# Mutating a minibinder against a MobA-like NTP transferase domain

The starting design is a 67-residue helical minibinder modeled against a MobA-like NTP transferase domain-containing protein from Halieaceae.

Target: MRIGILMLAAGQSRRFGSDKRTAQLPSGNTLLRQSLQNALGSGLPVAVCVRPGEESLATAHGAQALVCTEADLGMGHSLAQGIVQLPPWDAVLIALADMPEIQPATFCTIARAIMPETICQPMYHERPGHPVGFSKHFFPALTALRGDVGARRVIEQQAAALIKIPLDDPGIVRDIDTPADLPPRPLST

Starting binder: MKKYPGIYMNKKAQKIARKALKRYLREKGDGKALKEFERLAKKYENDPKKYKELMKKAVAEYIEEQE

The predicted pose of the binder on its target:
Amino acid sequence: MRIGILMLAAGQSRRFGSDKRTAQLPSGNTLLRQSLQNALGSGLPVAVCVRPGEESLATAHGAQALVCTEADLGMGHSLAQGIVQLPPWDAVLIALADMPEIQPATFCTIARAIMPETICQPMYHERPGHPVGFSKHFFPALTALRGDVGARRVIEQQAAALIKIPLDDPGIVRDIDTPADLPPRPLST
Amino acid sequence: MKKYPGIYMNKKAQKIARKALKRYLREKGDGKALKEFERLAKKYENDPKKYKELMKKAVAEYIEEQE
């Protein structure tokens, strides 16, 4: 199977108070850069949903930029536009641009678990996490998403196809939504 | 298969997984593994606990073989 990562980076930073994608981590990386570097570290091909004119956010790191012209209408529009622009992959891992702690190996494990007509969701201590893997069977449902509705809608509607994989990576449940979610700086090397 | 002891699939997902694993084993050309998998699946089709454990083991093995 050809499998790749679609990272959603065209969203708004409504609760963060500034552009969350450029928020700095203790490593010196931005939130987006760290999240993207972890995905690229898997060795899987990476495509990134970006706003018009932001292609370098992806291409500077060796990822493919997918321009989402309707990103202002919500995450569902952005995701749908990303899916229709994908390379001819047999499955996709939907990743968020605000999860800088997901280990590169986690992307590999989820990709290996995807089978035809299945959805693969990672779990950390009974908590559902990200990225979530979708076989191409679900691409029509993903392309039908609109507004602020994300991939969770498809998971809920397609629960009969859901395989849950326990992983020992707490990063799969650690997103950055507000400045208070950022790690204290600079405490580590 | 200790790597993935908590793999979860409801009954419908187990049916989908069986279909996918059967296809995989056929395309791989592993007729011996295919016959044994289908024999055990049929043997346990009325034992939900053993059927679930069979599917969990088979999915775990599938994941490891993709490495």

The binder's N-terminal loop runs along a target strand, with I7, Y8 and M9 meeting target I165, K164 and I163. Binder helix 1 passes target A160 and A161 and reaches M115, while helix 3 rests on target M115, R112 and A113.

All structures and binding effects here are computed, and none has been measured. Each variant is made from and compared with the baseline, the best design so far.

## A13V

A13V reduces predicted binding. Alanine, in helix 1, makes a backbone hydrogen bond with target A160. Valine packs against target A161, L162 and I163 but loses that bond, and binder I63 loses contact with target R112. The branched side chain may hold the helix away from its backbone partner.

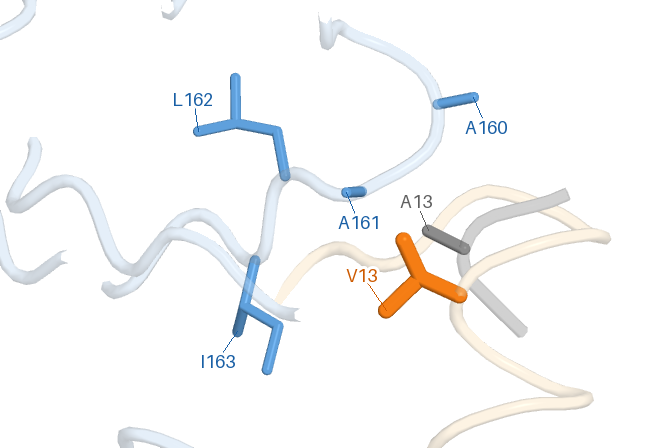
A13V near target A160, A161, L162 and I163, with the old side chain gray, the new one orange and target residues blue. In every panel, a dashed line is a polar contact in that particular model; only those that persist from model to model count as bonds in the text.

## R39K

With R39K, predicted binding is essentially unchanged. This helix 2 position keeps its positive charge, and neither side chain makes lasting contact with the target.

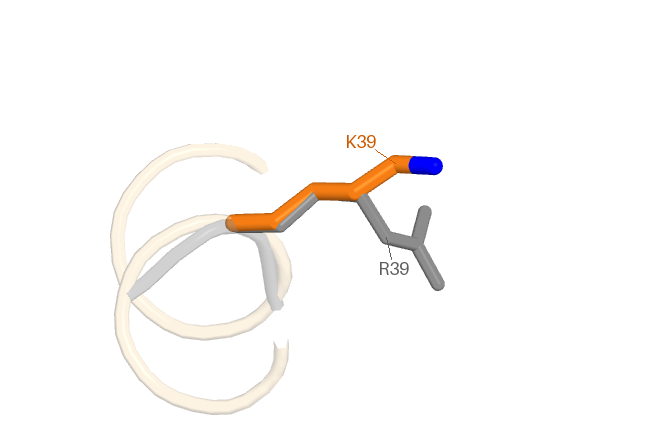
R39K, with no target residue close enough to draw.

## M9R/K12I/Y62D

M9R/K12I/Y62D is strongly disfavored by the calculation, and the binder cannot be placed reliably. In the baseline, M9, K12 and Y62 pack against target I163, A160 and M115, respectively. Putting charges at two hydrophobic contacts is a plausible cause, though the mutations cannot be separated.

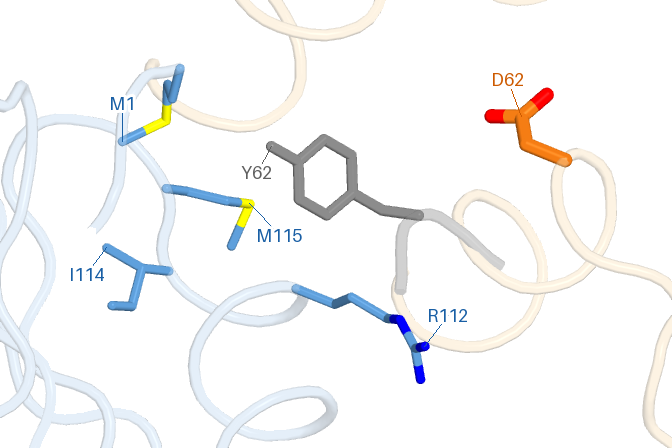
Y62D laid onto the baseline pose, near target R112, I114 and M115.

## Y8W/I63V/E67D

Predicted affinity is lower for Y8W/I63V/E67D. W8 keeps the backbone bond to target K164 and adds packing on L162. V63 still touches target R112 and A113, and the shorter D67 keeps the salt bridge to R112 but no longer packs against it. Binder I7 also leaves target I165. These losses may outweigh the added aromatic contact.

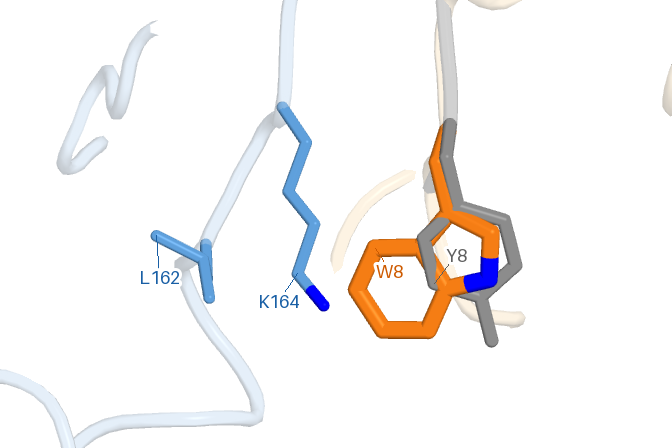
Y8W beside target L162 and K164.

## Y8A/Y62E/I63L

Computed binding goes down sharply with Y8A/Y62E/I63L, which has no dependable bound model. The mutations remove the ring lying on target K164, put an acid by target M115 and reshape the side chain on target R112 and A113. Any of these could contribute.

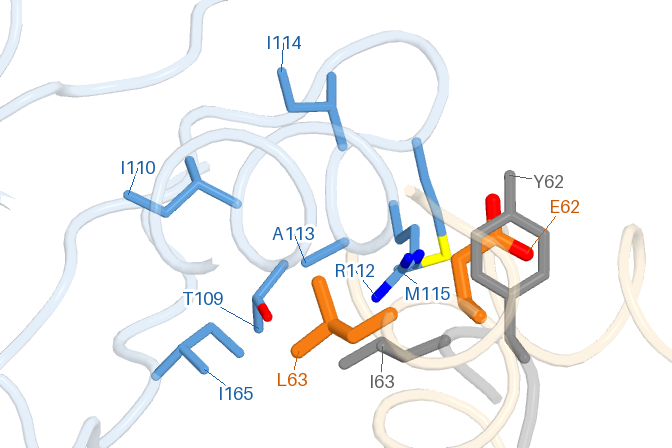
Y62E and I63L laid onto the baseline pose, near target R112, A113, M115 and I165.

## A13G/R23E/Y62F

A13G/R23E/Y62F is predicted to destabilize the complex. G13 retains the backbone bond to target A160, and F62 still packs on target M115. E23 gives up arginine's marginal contact with target P116, and binder I7 loses target I165. Glycine may loosen helix 1, but its effect is not isolated.

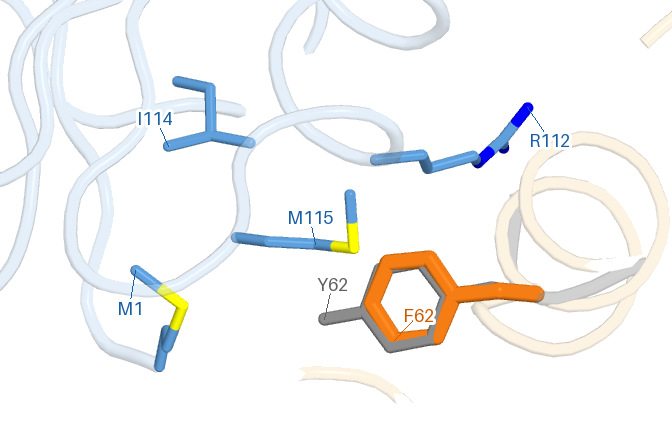
Y62F near target R112, I114 and M115.

## Y62K

Y62K improves predicted binding and becomes the baseline. Tyrosine packs on target M115. Lysine keeps that contact and adds hydrogen bonds to the backbone of target R112 and I114, where a helix gives way to a loop. Such sites often expose carbonyl oxygens, which probably suit lysine's amino group while its aliphatic stem lies against the methionine. Binder I63 also gains target I165, and V59 loses M115.

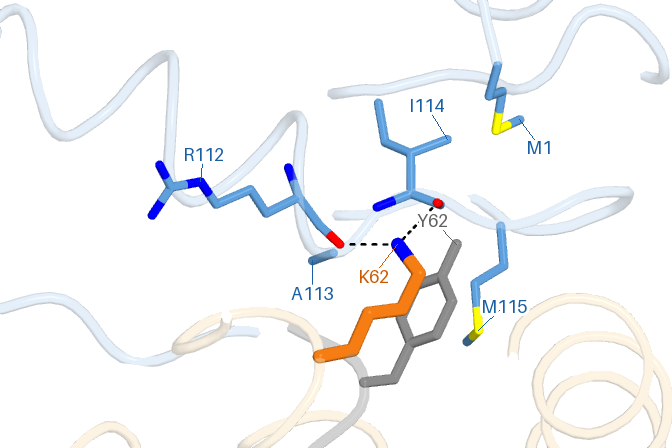
Y62K near target R112, A113, I114 and M115.

## K12V/K19A/A20M

Predicted affinity is much lower for K12V/K19A/A20M, and its binding mode is uncertain. In the baseline, K12 rests on target A160, K19 grazes target E117 and A20 sits against target M115. Methionine may be too large for position 20, though removing the lysines near an acidic target residue could also matter.

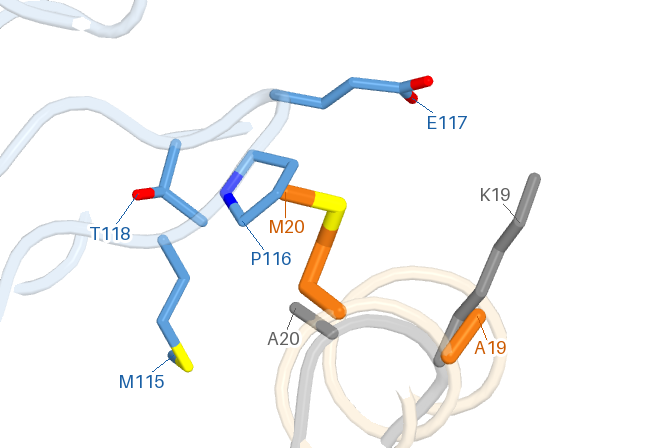
A20M and K19A laid onto the baseline pose, near target M115, P116, E117 and T118.

## G6F

G6F greatly reduces predicted binding. Both residues only brush target K164 and P166, so the contacts do not explain the drop. Glycine may allow a loop conformation that phenylalanine cannot easily adopt.

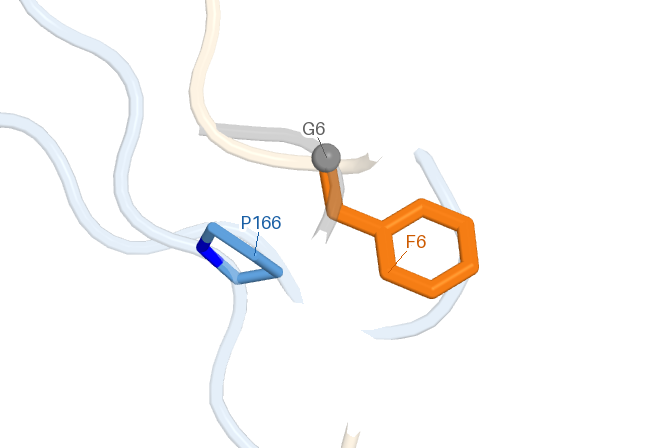
G6F beside target P166.

## P5F

P5F leaves computed binding about where it was. Proline's faint contact with target P166 disappears, and the phenyl ring finds no steady partner. This loop position seems to contribute little, and P5 stays.

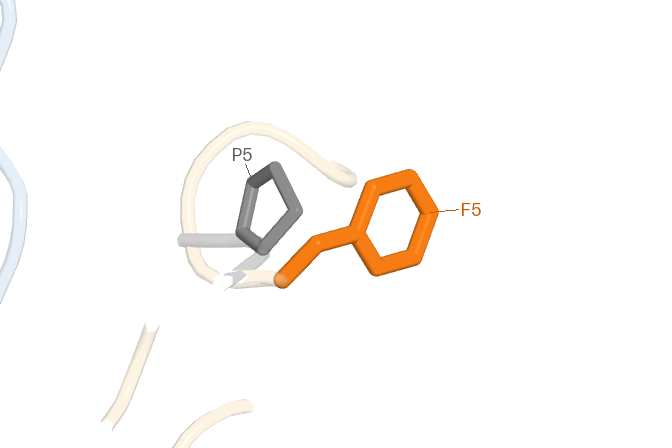
P5F, with no target residue within drawing range.

## Y8H/K11P/K52E

Y8H/K11P/K52E is favored by the calculation and joins Y62K in the baseline. Like tyrosine, H8 packs on target K164 and keeps the backbone bond to it. Positions 11 and 52 stay off the target, so the contacts leave the gain unexplained. Proline could stiffen the start of helix 1, and the lower positive charge may help, but neither is tested alone.

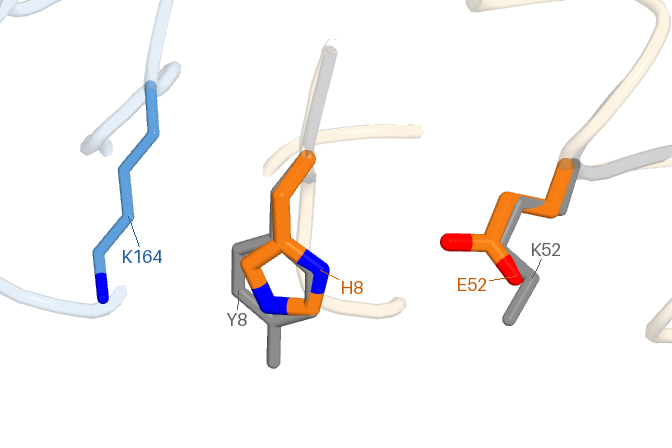
Y8H and K52E, with target K164.

## I16V

Predicted binding is about the same with I16V. Isoleucine, in helix 1, packs on target E117 and A161, whereas the shorter valine reaches only E117. Its contact with A161 appears dispensable, although the baseline keeps I16.

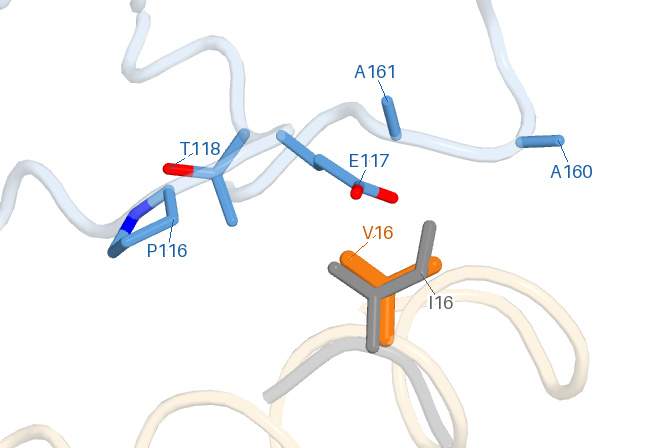
I16V near target E117, T118, A160 and A161.

## K12W

Computed binding goes down with K12W. Both side chains pack on target A160, and the larger ring gains no further partner. The contacts give no clear cause, though a flexible, charged residue may suit this spot better than a bulky hydrophobic one.

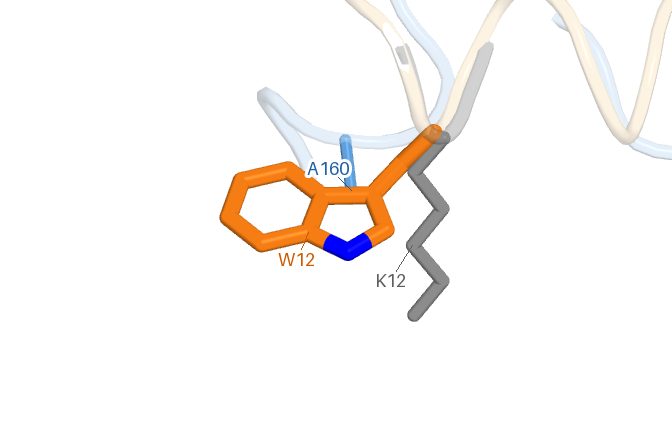
K12W beside target A160.

## R18E/R39K/K56Q

R18E/R39K/K56Q gives higher predicted affinity and is carried into the baseline. None of these helical positions holds a target contact before or after, but binder Q66 gains a hydrogen bond to the backbone of target R112. The effect is presumably indirect, perhaps through reduced positive charge or a shift in helix packing. R39K alone was neutral earlier, which points tentatively to the other two mutations.

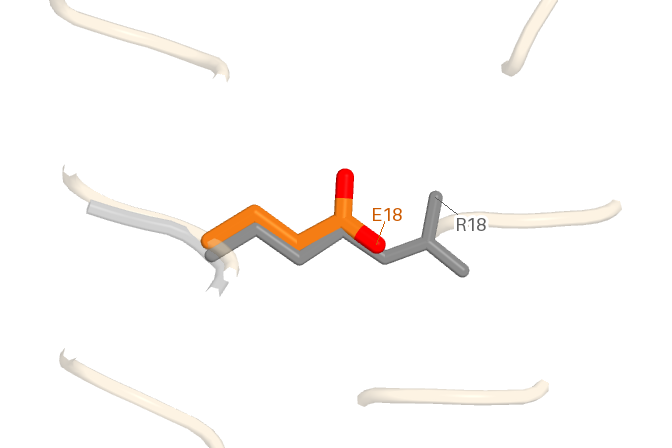
R18E, with no target residue near enough to show.

## N10A/K12L/I16V

The calculation disfavors N10A/K12L/I16V. Alanine cannot make N10's hydrogen bond to the backbone of target A159. L12 still packs on target A160, V16 again loses target A161, and binder R23 gains packing on target P116. Since I16V alone was neutral, the lost hydrogen bond or the replaced lysine is the likelier cause.

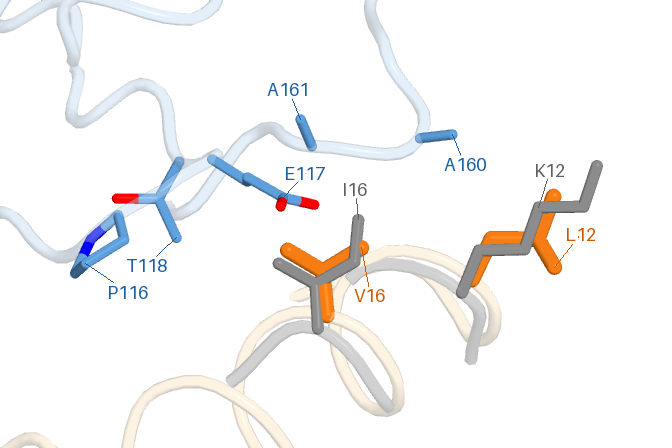
I16V and K12L near target E117, A160 and A161.

## K12L/K62E/Q66D

K12L/K62E/Q66D is predicted to destabilize the complex severely, leaving no trustworthy pose. In the baseline, K12 packs on target A160, K62 bonds to the backbone of target R112 and I114, and Q66 also bonds to that of R112. Carboxylates cannot donate hydrogen bonds to carbonyls and would likely repel them, although K12L may share the cost.

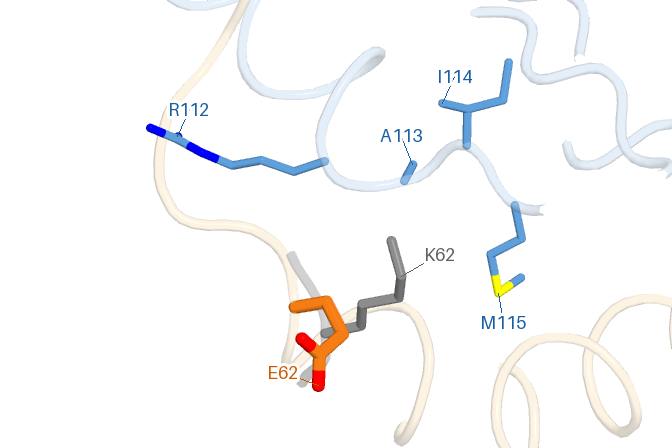
K62E laid onto the baseline pose, near target R112, A113, I114 and M115.

## A17L

Predicted binding falls steeply with A17L. Alanine, in helix 1, scarcely reaches target M115, while leucine packs on both M115 and I163. Binder I7 and I63 gain target P166 and T109, respectively, but Q66 loses its hydrogen bonds to target R112 and E67 stops packing there. The added bulk seems to shift the binder and disturb the end of helix 3.

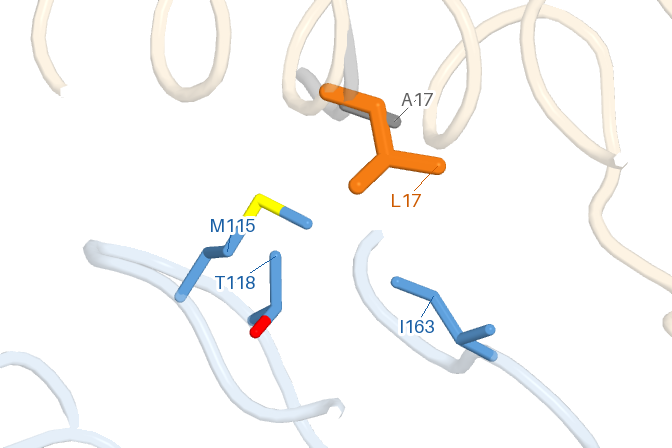
A17L near target M115, T118 and I163.

## The final design

The best design carries Y8H/K11P/R18E/R39K/K52E/K56Q/Y62K. Its predicted binding is far better than that of the start, and its interface is modeled with confidence.

Final binder: MKKYPGIHMNPKAQKIAEKALKRYLREKGDGKALKEFEKLAKKYENDPKKYEELMQKAVAEKIEEQE

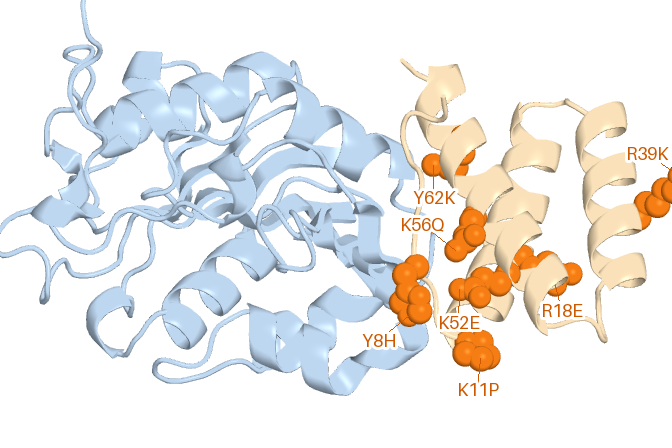
The final complex, with the target pale blue, the binder pale orange and the side chains that differ from the start as orange spheres.

## What this target wants

The predictions favor a lysine at binder position 62, able to lie on target M115 and donate hydrogen bonds to the backbone of R112 and I114. It is the only mutation predicted to help on its own. Beside it, I63 packs on target R112 and A113, and the amide-bearing Q66 adds bonds to R112. Every variant with an acid at 62 fares very poorly, though each carries other mutations.

Along the target strand, the favored arrangement has hydrophobic I7 and M9 on target I165 and I163, histidine or tyrosine at 8 pairing its backbone with target K164, and N10 bonding to target A159. Glycine at 6 is strongly preferred to phenylalanine.

In helix 1, the calculations favor small alanines at 13 and 17 and lysine over tryptophan at 12, while 16 accepts isoleucine or valine. A20 and L21 remain against target M115. Extra bulk at 13 or 17 is best avoided, since it adds packing but costs hydrogen bonds. Lower positive charge away from the interface accompanies both favored triple variants, though its role remains an inference.